Side-chain replacements in an antibody Fv designed against a DinB-like protein

The starting design is an antibody Fv whose heavy chain (HC) and light chain (LC) are modelled against a DinB-like domain-containing protein from Chloroflexota. All structures and changes in binding described here come from computation, not from experiment.

Target sequence: MSVDQSFREQNRTSTERIRLLVAHLSDEQLLQPVGAHWTIATTLIHIAFWDRRVLDILNRSEQEGTLITPTIDVVVNDFALPFWAAILPRTAAQLAIDAAATLDARLEACHPALLADLYARNERWVNRAIHRGQHLDEIDRVLSAAR

Starting design: VH: DVQLQESGPSLVKPSQTLSLTCSVTGDSVTRTPWSWIRKFPGNRLEYMGYVNRFGETYYNPSLKSRISITRDTSKNQYYLDLNSVTTEDTATYYCANILKFYWGQGTLVTVSA VL: DIVLTQSPATLSVTPGNSVSLSCRASQSVLKNLHWYQQKSHESPRLLIKYASTLQSGIPSRFSGSGSGTDFTLSINSVETEDFGMYFCQQDKDFPLTFGGGTKLEIK

Predicted starting complex, target first:
């Protein structure tokens, strides 16, 4: 299966969406609740965390000369939350921007054999806009409701 | 040390299938993608395709209906089959690893009546 | 397919002089551009990967530069062992493609 090349534009657009959101939010707004246990800031660092997970896949796979995808259970979100919540909100926001921009560039430069393997295993590891967009939509809903 | 060695016939008649073997030592055919590349008279290089660690293949569209890349893990070998050859398929054929930049020594295959 | 155009096709040089070989891509390949040397009856020898990373065992008189569409291989003070064919290769997109080569020959 060939890789849908529109991921490049979709990823860049989602990264810009993070930048615009962060530019318009106050420090107080970054602490607004998202659901029962999260804030906008912890949601942003959650996005950064999973972008960094994909960077780790790329780093390992390049080193080994083949796709390496270490298993990680999504339950990690639950016990990582106290650590995410300890990060200063403006720092969390910047980490999300940096991780997204870094991963976008790495995916665009990824060797096409590795990219094809990565895409065939999980297209969301290549099209990061899917995961980022889900959480950014959730943040937008919270901000709209607070008005 | 990783070594790749091509083997097979040096002469193939038009319309036949060109079949080559790559023997790999120092690495495994199941660990990383393994490729075929050919060099035509006049020094033009063409990437042909690969088989990856999962047994999945990529083939250059210019060859898609004629090419097959397979492997035998018990022998640590992978293979090229190119169907319906013409004199335009005369080339030096290399096995290669495009992620680790390994190259075999190459084998000249002449397609001639 | 991404076309790689190498120039000049032939470069005649007196040993001791420095030269530059050009590779131009039909669209951006970022830094996904590699340089090989190939002598008669030998397999390609990797010199530079990712535009500028000199490979172990390659003399320091070789260097690479560029990104996007324009790339250069430089050889400072050419030695007689440097004569042969030079190819660029991109791995930004499939199919992987090679330049037509530059022949470096004694003047």
């Amino acid at each position: 299966m060939s890789v849908d090349q529109s991921f490049r534009e979709q990823n860049r657009t989602s990264t810009e969406r993070i930048r615009l959101l962060v530019a318009h939010l106050s420090d107080e707004q970054l602490l607004q609740p998202v659901g029962a246990h999260w804030t906008i800031a912890t949601t942003l660092i959650h996005i950064a965390f999973w972008d960094r997970r994909v960077l780790d896949i790329l780093n390992r796979s390049e080193q080994e000369g083949t796709l390496i995808t270490p298993t990680i259970d999504v339950v990690v979100n639950d016990f990582a939350l106290p650590f995410w919540a300890a990060i200063l909100p403006r720092t969390a926001a910047q980490l999300a921007i940096d991780a997204a921009a870094t991963l976008d560039a790495r995916l665009e430069a990824c060797h096409p054999a590795l990219l094809a393997d990565l895409y065939a295993r999980n297209e969301r590891w290549v099209n990061r806009a899917i995961h980022r967009g889900q959480h950014l939509d959730e943040i937008d809903r919270v901000l709209s409701a607070a008005r | 040390d990783v070594q790749l060695q091509e083997s097979g016939p040096s002469l193939v008649k038009p319309s036949q299938t060109l079949s080559l073997t790559c023997s790999v030592t120092g690495d495994s055919v199941t660990r990383t993608p393994w490729s075929w590349i050919r060099k035509f008279p006049g020094n033009r290089l063409e990437y042909m395709g690969y088989v990856n660690r999962f047994g999945e293949t990529y083939y250059n569209p210019s060859l898609k209906s004629r090419i097959s890349i397979t492997r035998d893990t018990s022998k640590n070998q992978y293979y090229l089959d190119l169907n319906s050859v013409t004199t335009e398929d005369t080339a030096t054929y290399y096995c290669a690893n495009i992620l680790k930049f390994y190259w075999g020594q190459g084998t000249l295959v002449t397609v001639s009546a | 397919d991404i076309v790689l155009t190498q120039s000049p096709a032939t470069l005649s040089v007196t040993p001791g002089n420095s030269v530059s070989l050009s590779c131009r891509a039909s669209q951006s390949v970022l830094k996904n551009l590699h340089w090989y040397q190939q002598k008669s009856h030998e397999s390609p020898r990797l010199l530079i990967k990712y535009a500028s990373t000199l490979q172990s065992g390659i003399p320091s008189r070789f260097s690479g530069s560029g990104s996007g569409t324009d790339f250069t291989l430089s050889i400072n003070s050419v030695e007689t062992e440097d004569f042969g064919m030079y190819f660029c290769q991109q791995d930004k997109d499939f199919p992987l493609t090679f330049g037509g080569g530059t022949k470096l020959e004694i003047k």

Numbering is sequential along each chain, and residues without an HC or LC label belong to the target. The Fv spans two main stretches, E64 with the following loop and the largely helical run from E108 to R121. At the first, HC R31 forms a salt bridge with E64, while HC T32, HC L99 and HC K100 meet G65. At the second, CDR-H2 reaches A113, D117 and R121, both CDR3 loops surround H111, and the LC covers E108 to A113. Each mutant is compared with the parent sequence, meaning the best design up to that point.

The HC T32P mutant is expected to be a weaker binder. In the parent sequence this CDR-H1 threonine hydrogen-bonds to the G65 backbone and rests against T66. Proline has neither a hydroxyl nor a backbone NH and may suit this loop poorly, although the mutant cannot be placed reliably enough to tell. Threonine stays.

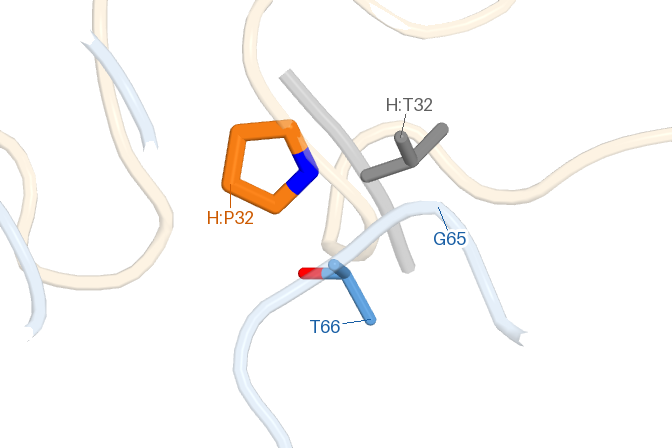
HC T32P beside target G65 and T66, with the old side chain gray, the new one orange and target residues blue. Only one of the repeated predictions is pictured each time, with dashes for its possible hydrogen bonds; the discussion ignores those that don't recur across predictions.

With LC D91W, in CDR-L3, predicted affinity decreases sharply. The aspartate lies against H111 and hydrogen-bonds to it. A bulky indole may not fit there, but the mutant's binding geometry is uncertain and the replacement is dropped.

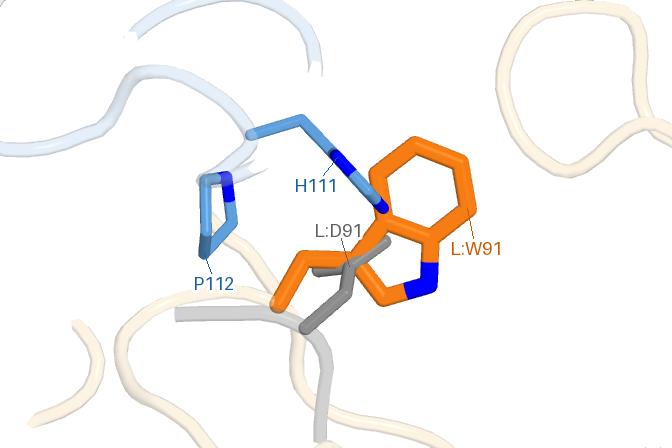
LC D91W with target H111 and P112.

HC P33H and HC R53Q together greatly increase predicted affinity. In CDR-H1, the proline only grazes G65, whereas histidine sits against A113 and hydrogen-bonds to D117. In CDR-H2, the arginine skims T66, L67 and I68, whereas glutamine hydrogen-bonds to T66 and the L67 backbone. HC R31 trades its E64 salt bridge for a bond to that residue's backbone, and HC K100 gains one to the Q63 backbone. Turning two marginal contacts into polar anchors plausibly explains the gain, though their shares cannot be separated. Both enter the parent sequence.

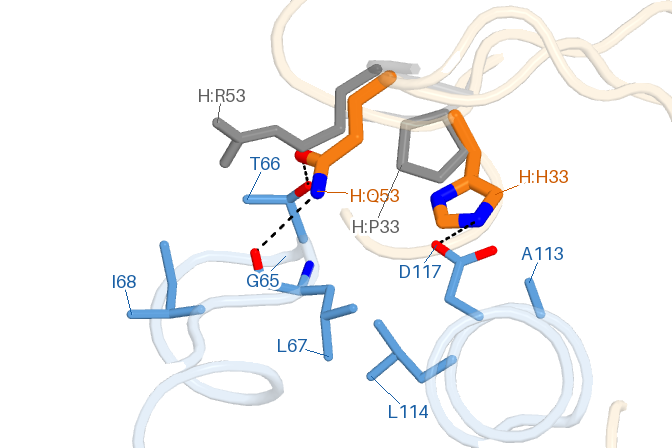
HC P33H and HC R53Q with target G65 to I68, A113, L114 and D117.

LC F94L is expected to give a stronger binder. The CDR-L3 phenylalanine covers P112 and A113, while leucine touches only P112. The contacts alone do not explain the gain, but a smaller, flexible hydrophobic group may fit this helical surface more comfortably. Leucine is carried forward.

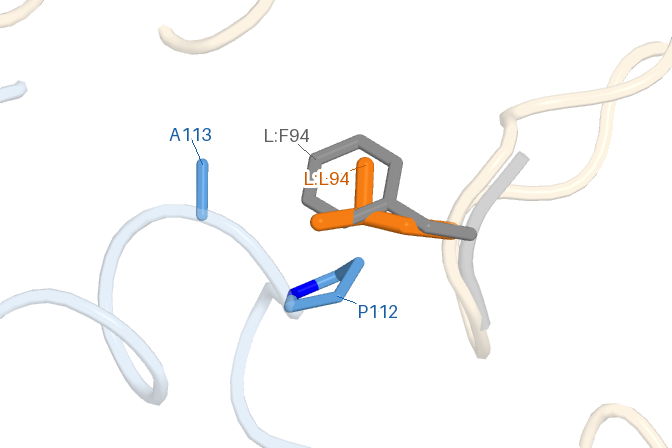
LC F94L with target P112 and A113.

Predicted affinity decreases steeply for HC E56N. This CDR-H2 glutamate forms a salt bridge with R121 but also lies near the like charge of D117. The shorter, neutral asparagine makes no lasting contact, and HC F54 shifts from R121 to D117. Although HC R31 and HC K100 gain bonds to E64, the R121 pairing appears to be worth more than relief from repulsion. Glutamate is retained.

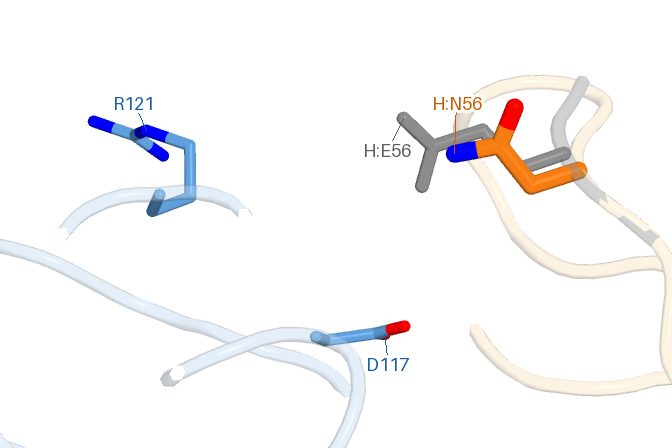
HC E56N with target D117 and R121.

HC F54N, also in CDR-H2, yields what is expected to be a weaker binder. The ring lies against L67 and R121, and asparagine holds neither. HC Q53 abandons its bonds to T66 and L67 for one to D117, and the HC E56 salt bridge disappears. The ring, which is kept, may therefore help position its neighbors.

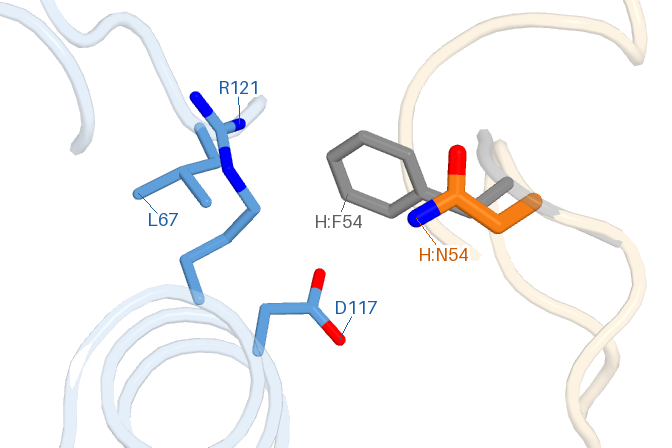
HC F54N with target L67, D117 and R121.

When HC E56N is combined with HC K100L, predicted affinity decreases greatly. Leucine in CDR-H3 lies against G65 as lysine does, but R121 again loses both its salt bridge and its contact with HC F54. A salt bridge between LC D93 and R8 is also lost. HC E56N is costly enough alone that the leucine's effect remains unclear, and neither is adopted.

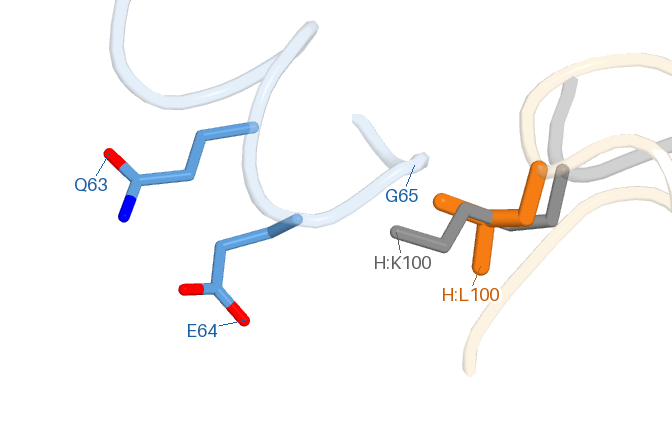
HC K100L with target Q63, E64 and G65.

The CDR-H3 mutant HC I98Y is expected to bind more weakly. Isoleucine contacts H111 and hydrogen-bonds to it through the HC backbone. Tyrosine reaches both H111 and A113 but loses that bond, perhaps because its ring displaces the main chain. The parent sequence is unchanged.

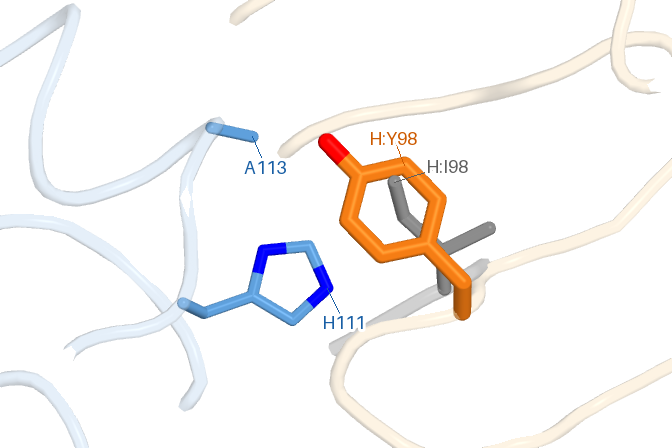
HC I98Y with target H111 and A113.

For HC I98L, predicted affinity increases. Leucine gives up the isoleucine's packing against H111 but preserves the backbone hydrogen bond. LC L96 now meets H111, HC R31 regains its E64 salt bridge, and HC K100 bonds to the E64 backbone. Moving the side-chain branch outward without adding bulk may let the surrounding loops settle better. This mutant becomes the parent sequence.

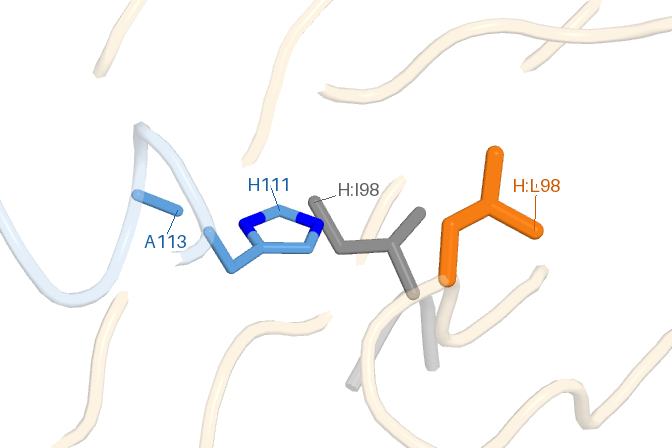
HC I98L with target H111 and A113.

The double mutant LC N32F with LC D91P is expected to be a much weaker binder. In CDR-L1, phenylalanine touches A109 but cannot reproduce the asparagine's hydrogen bond to its backbone. Proline merely brushes H111 and P112, where aspartate sits firmly against H111. HC L98 also loses its bond to H111, and LC L30 leaves A109. The whole patch seems to loosen, with neither replacement separately accountable, and both are discarded.

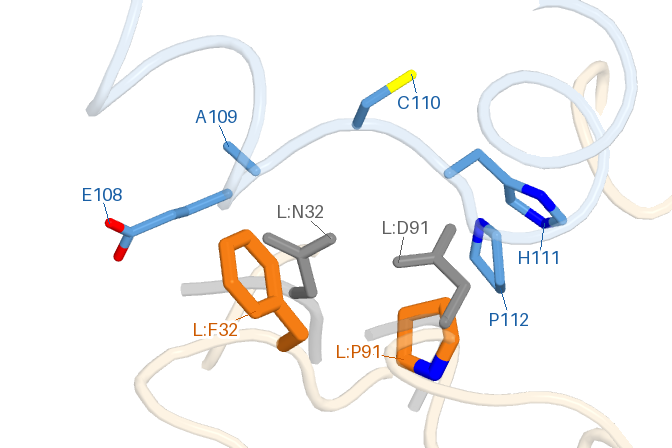
LC N32F and LC D91P with target E108 to P112.

Introduced into the current parent sequence, HC F54N again decreases predicted affinity. The ring here spans L67, D117 and R121, while asparagine finds no stable partner. HC Q53 loses its hold on L67 and the HC E56 salt bridge breaks once more, supporting the idea that the ring braces CDR-H2. Phenylalanine stays.

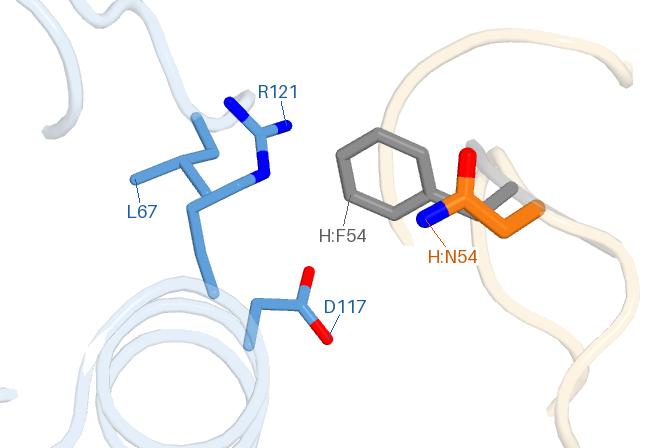
HC F54N with target L67, D117 and R121.

A far weaker binder is expected from HC N52R. The CDR-H2 asparagine nestles against D117 and hydrogen-bonds to it. Arginine offers a complementary charge but may be too long for so close an approach, a tentative explanation because the mutant has no dependable modelled orientation. Asparagine is kept.

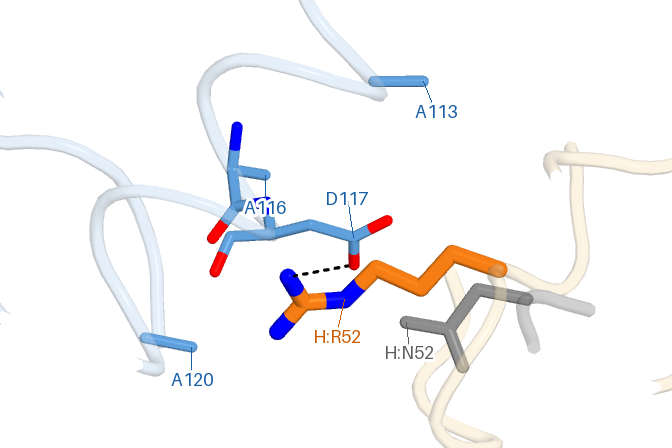
HC N52R with target A113, A116, D117 and A120.

LC D93L leaves predicted affinity essentially unchanged. This CDR-L3 position exchanges a salt bridge with R8 for leucine packing against Q5, near the target's N-terminus. The two contacts may be of similar value, or both may matter little. The parent sequence keeps aspartate.

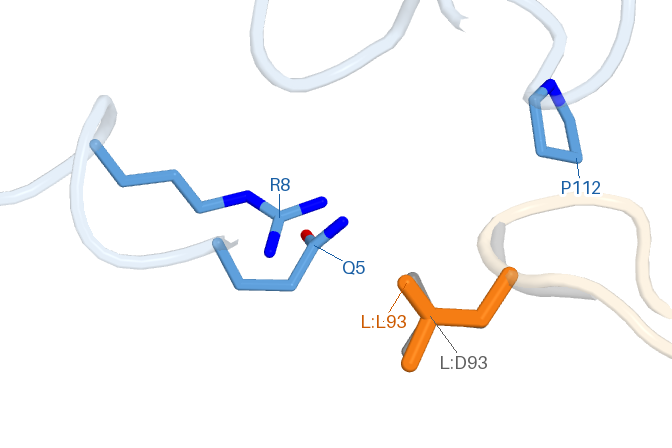
LC D93L with target Q5, R8 and P112.

Predicted affinity decreases with HC K100H. Lysine bonds to the E64 backbone and touches G65, whereas histidine touches both and bonds to the G65 backbone. Nearby, a backbone bond to T66 passes from HC T32 to HC R31, which loses its E64 salt bridge and its packing on T66. The ring's local contacts apparently do not repay this disturbance of CDR-H1, and lysine remains.

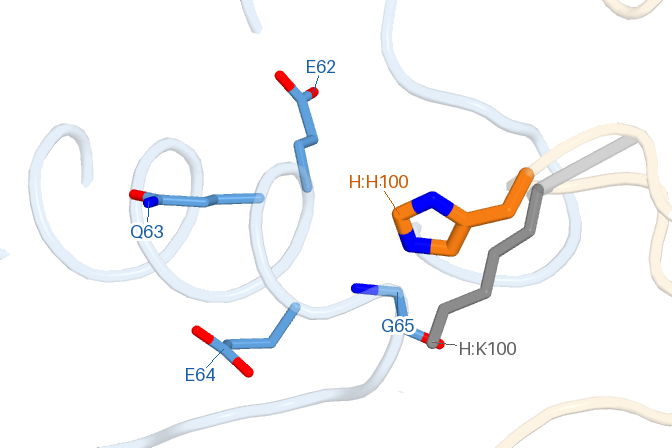
HC K100H with target E62 to G65.

The LC L94V mutant is expected to be a weaker binder. Both side chains contact P112, so the contacts offer no clear cause. Valine may be too short to cover the proline as well as leucine, which is retained.

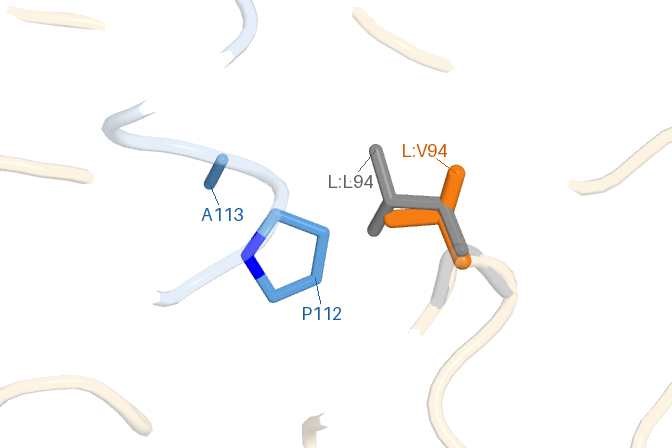
LC L94V with target P112 and A113.

Pairing HC F54N with LC L94F produces a large decrease in predicted affinity. The restored LC phenylalanine adds A113 to the P112 contact, while the HC asparagine gives up L67, D117 and R121. HC Q53, HC K100 and HC R31 gain hydrogen bonds, but the E64 salt bridge and the hold of HC T32 on T66 are lost. Each of the new residues is disfavored in an earlier single comparison, so both probably contribute. Neither is kept.

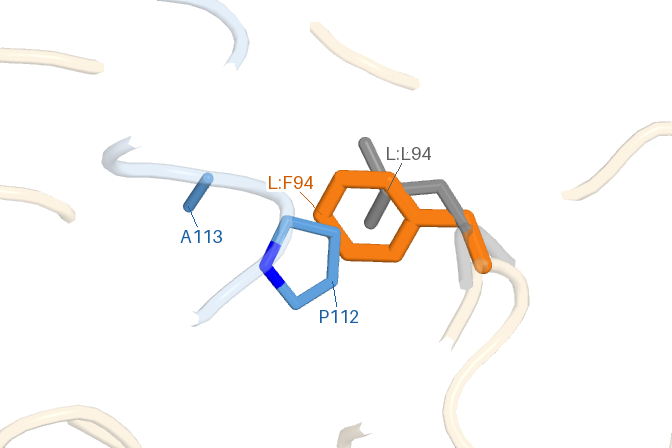
LC L94F with target P112 and A113.

The best design overall carries HC P33H, HC R53Q, HC I98L and LC F94L. Its interface is modelled with confidence, and it is expected to be a much stronger binder than the starting design.

Final design: VH: DVQLQESGPSLVKPSQTLSLTCSVTGDSVTRTHWSWIRKFPGNRLEYMGYVNQFGETYYNPSLKSRISITRDTSKNQYYLDLNSVTTEDTATYYCANLLKFYWGQGTLVTVSA VL: DIVLTQSPATLSVTPGNSVSLSCRASQSVLKNLHWYQQKSHESPRLLIKYASTLQSGIPSRFSGSGSGTDFTLSINSVETEDFGMYFCQQDKDLPLTFGGGTKLEIK

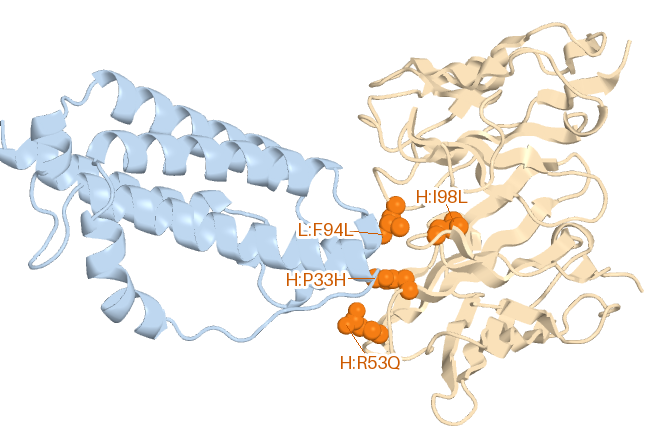
The final complex, with the target pale blue, the binder pale orange and side chains that differ from the start as orange spheres.

For this target, the predictions favor a binder that ties the G65 to L67 loop to the helix bearing D117 and R121. Moderately sized polar side chains suit this role: histidine at HC 33 and asparagine at HC 52 for D117, and threonine at HC 32 and glutamine at HC 53 for the loop. R121 is best met by an acidic residue at HC 56, supported by a ring at HC 54 that also reaches L67. Around H111 and P112, leucine is preferred at HC 98 and LC 94, alongside the small polar residues at LC 32 and LC 91. Lysine is favored over histidine at HC 100, while LC 93 tolerates aspartate or leucine.

The predictions argue against proline at HC 32, arginine at HC 52, large aromatic groups next to H111, shortening LC 94 to valine, and removing either partner of R121. Touching more target residues is not in itself an advantage, and the favored side chains seem to be those that fit while preserving the bonds around them.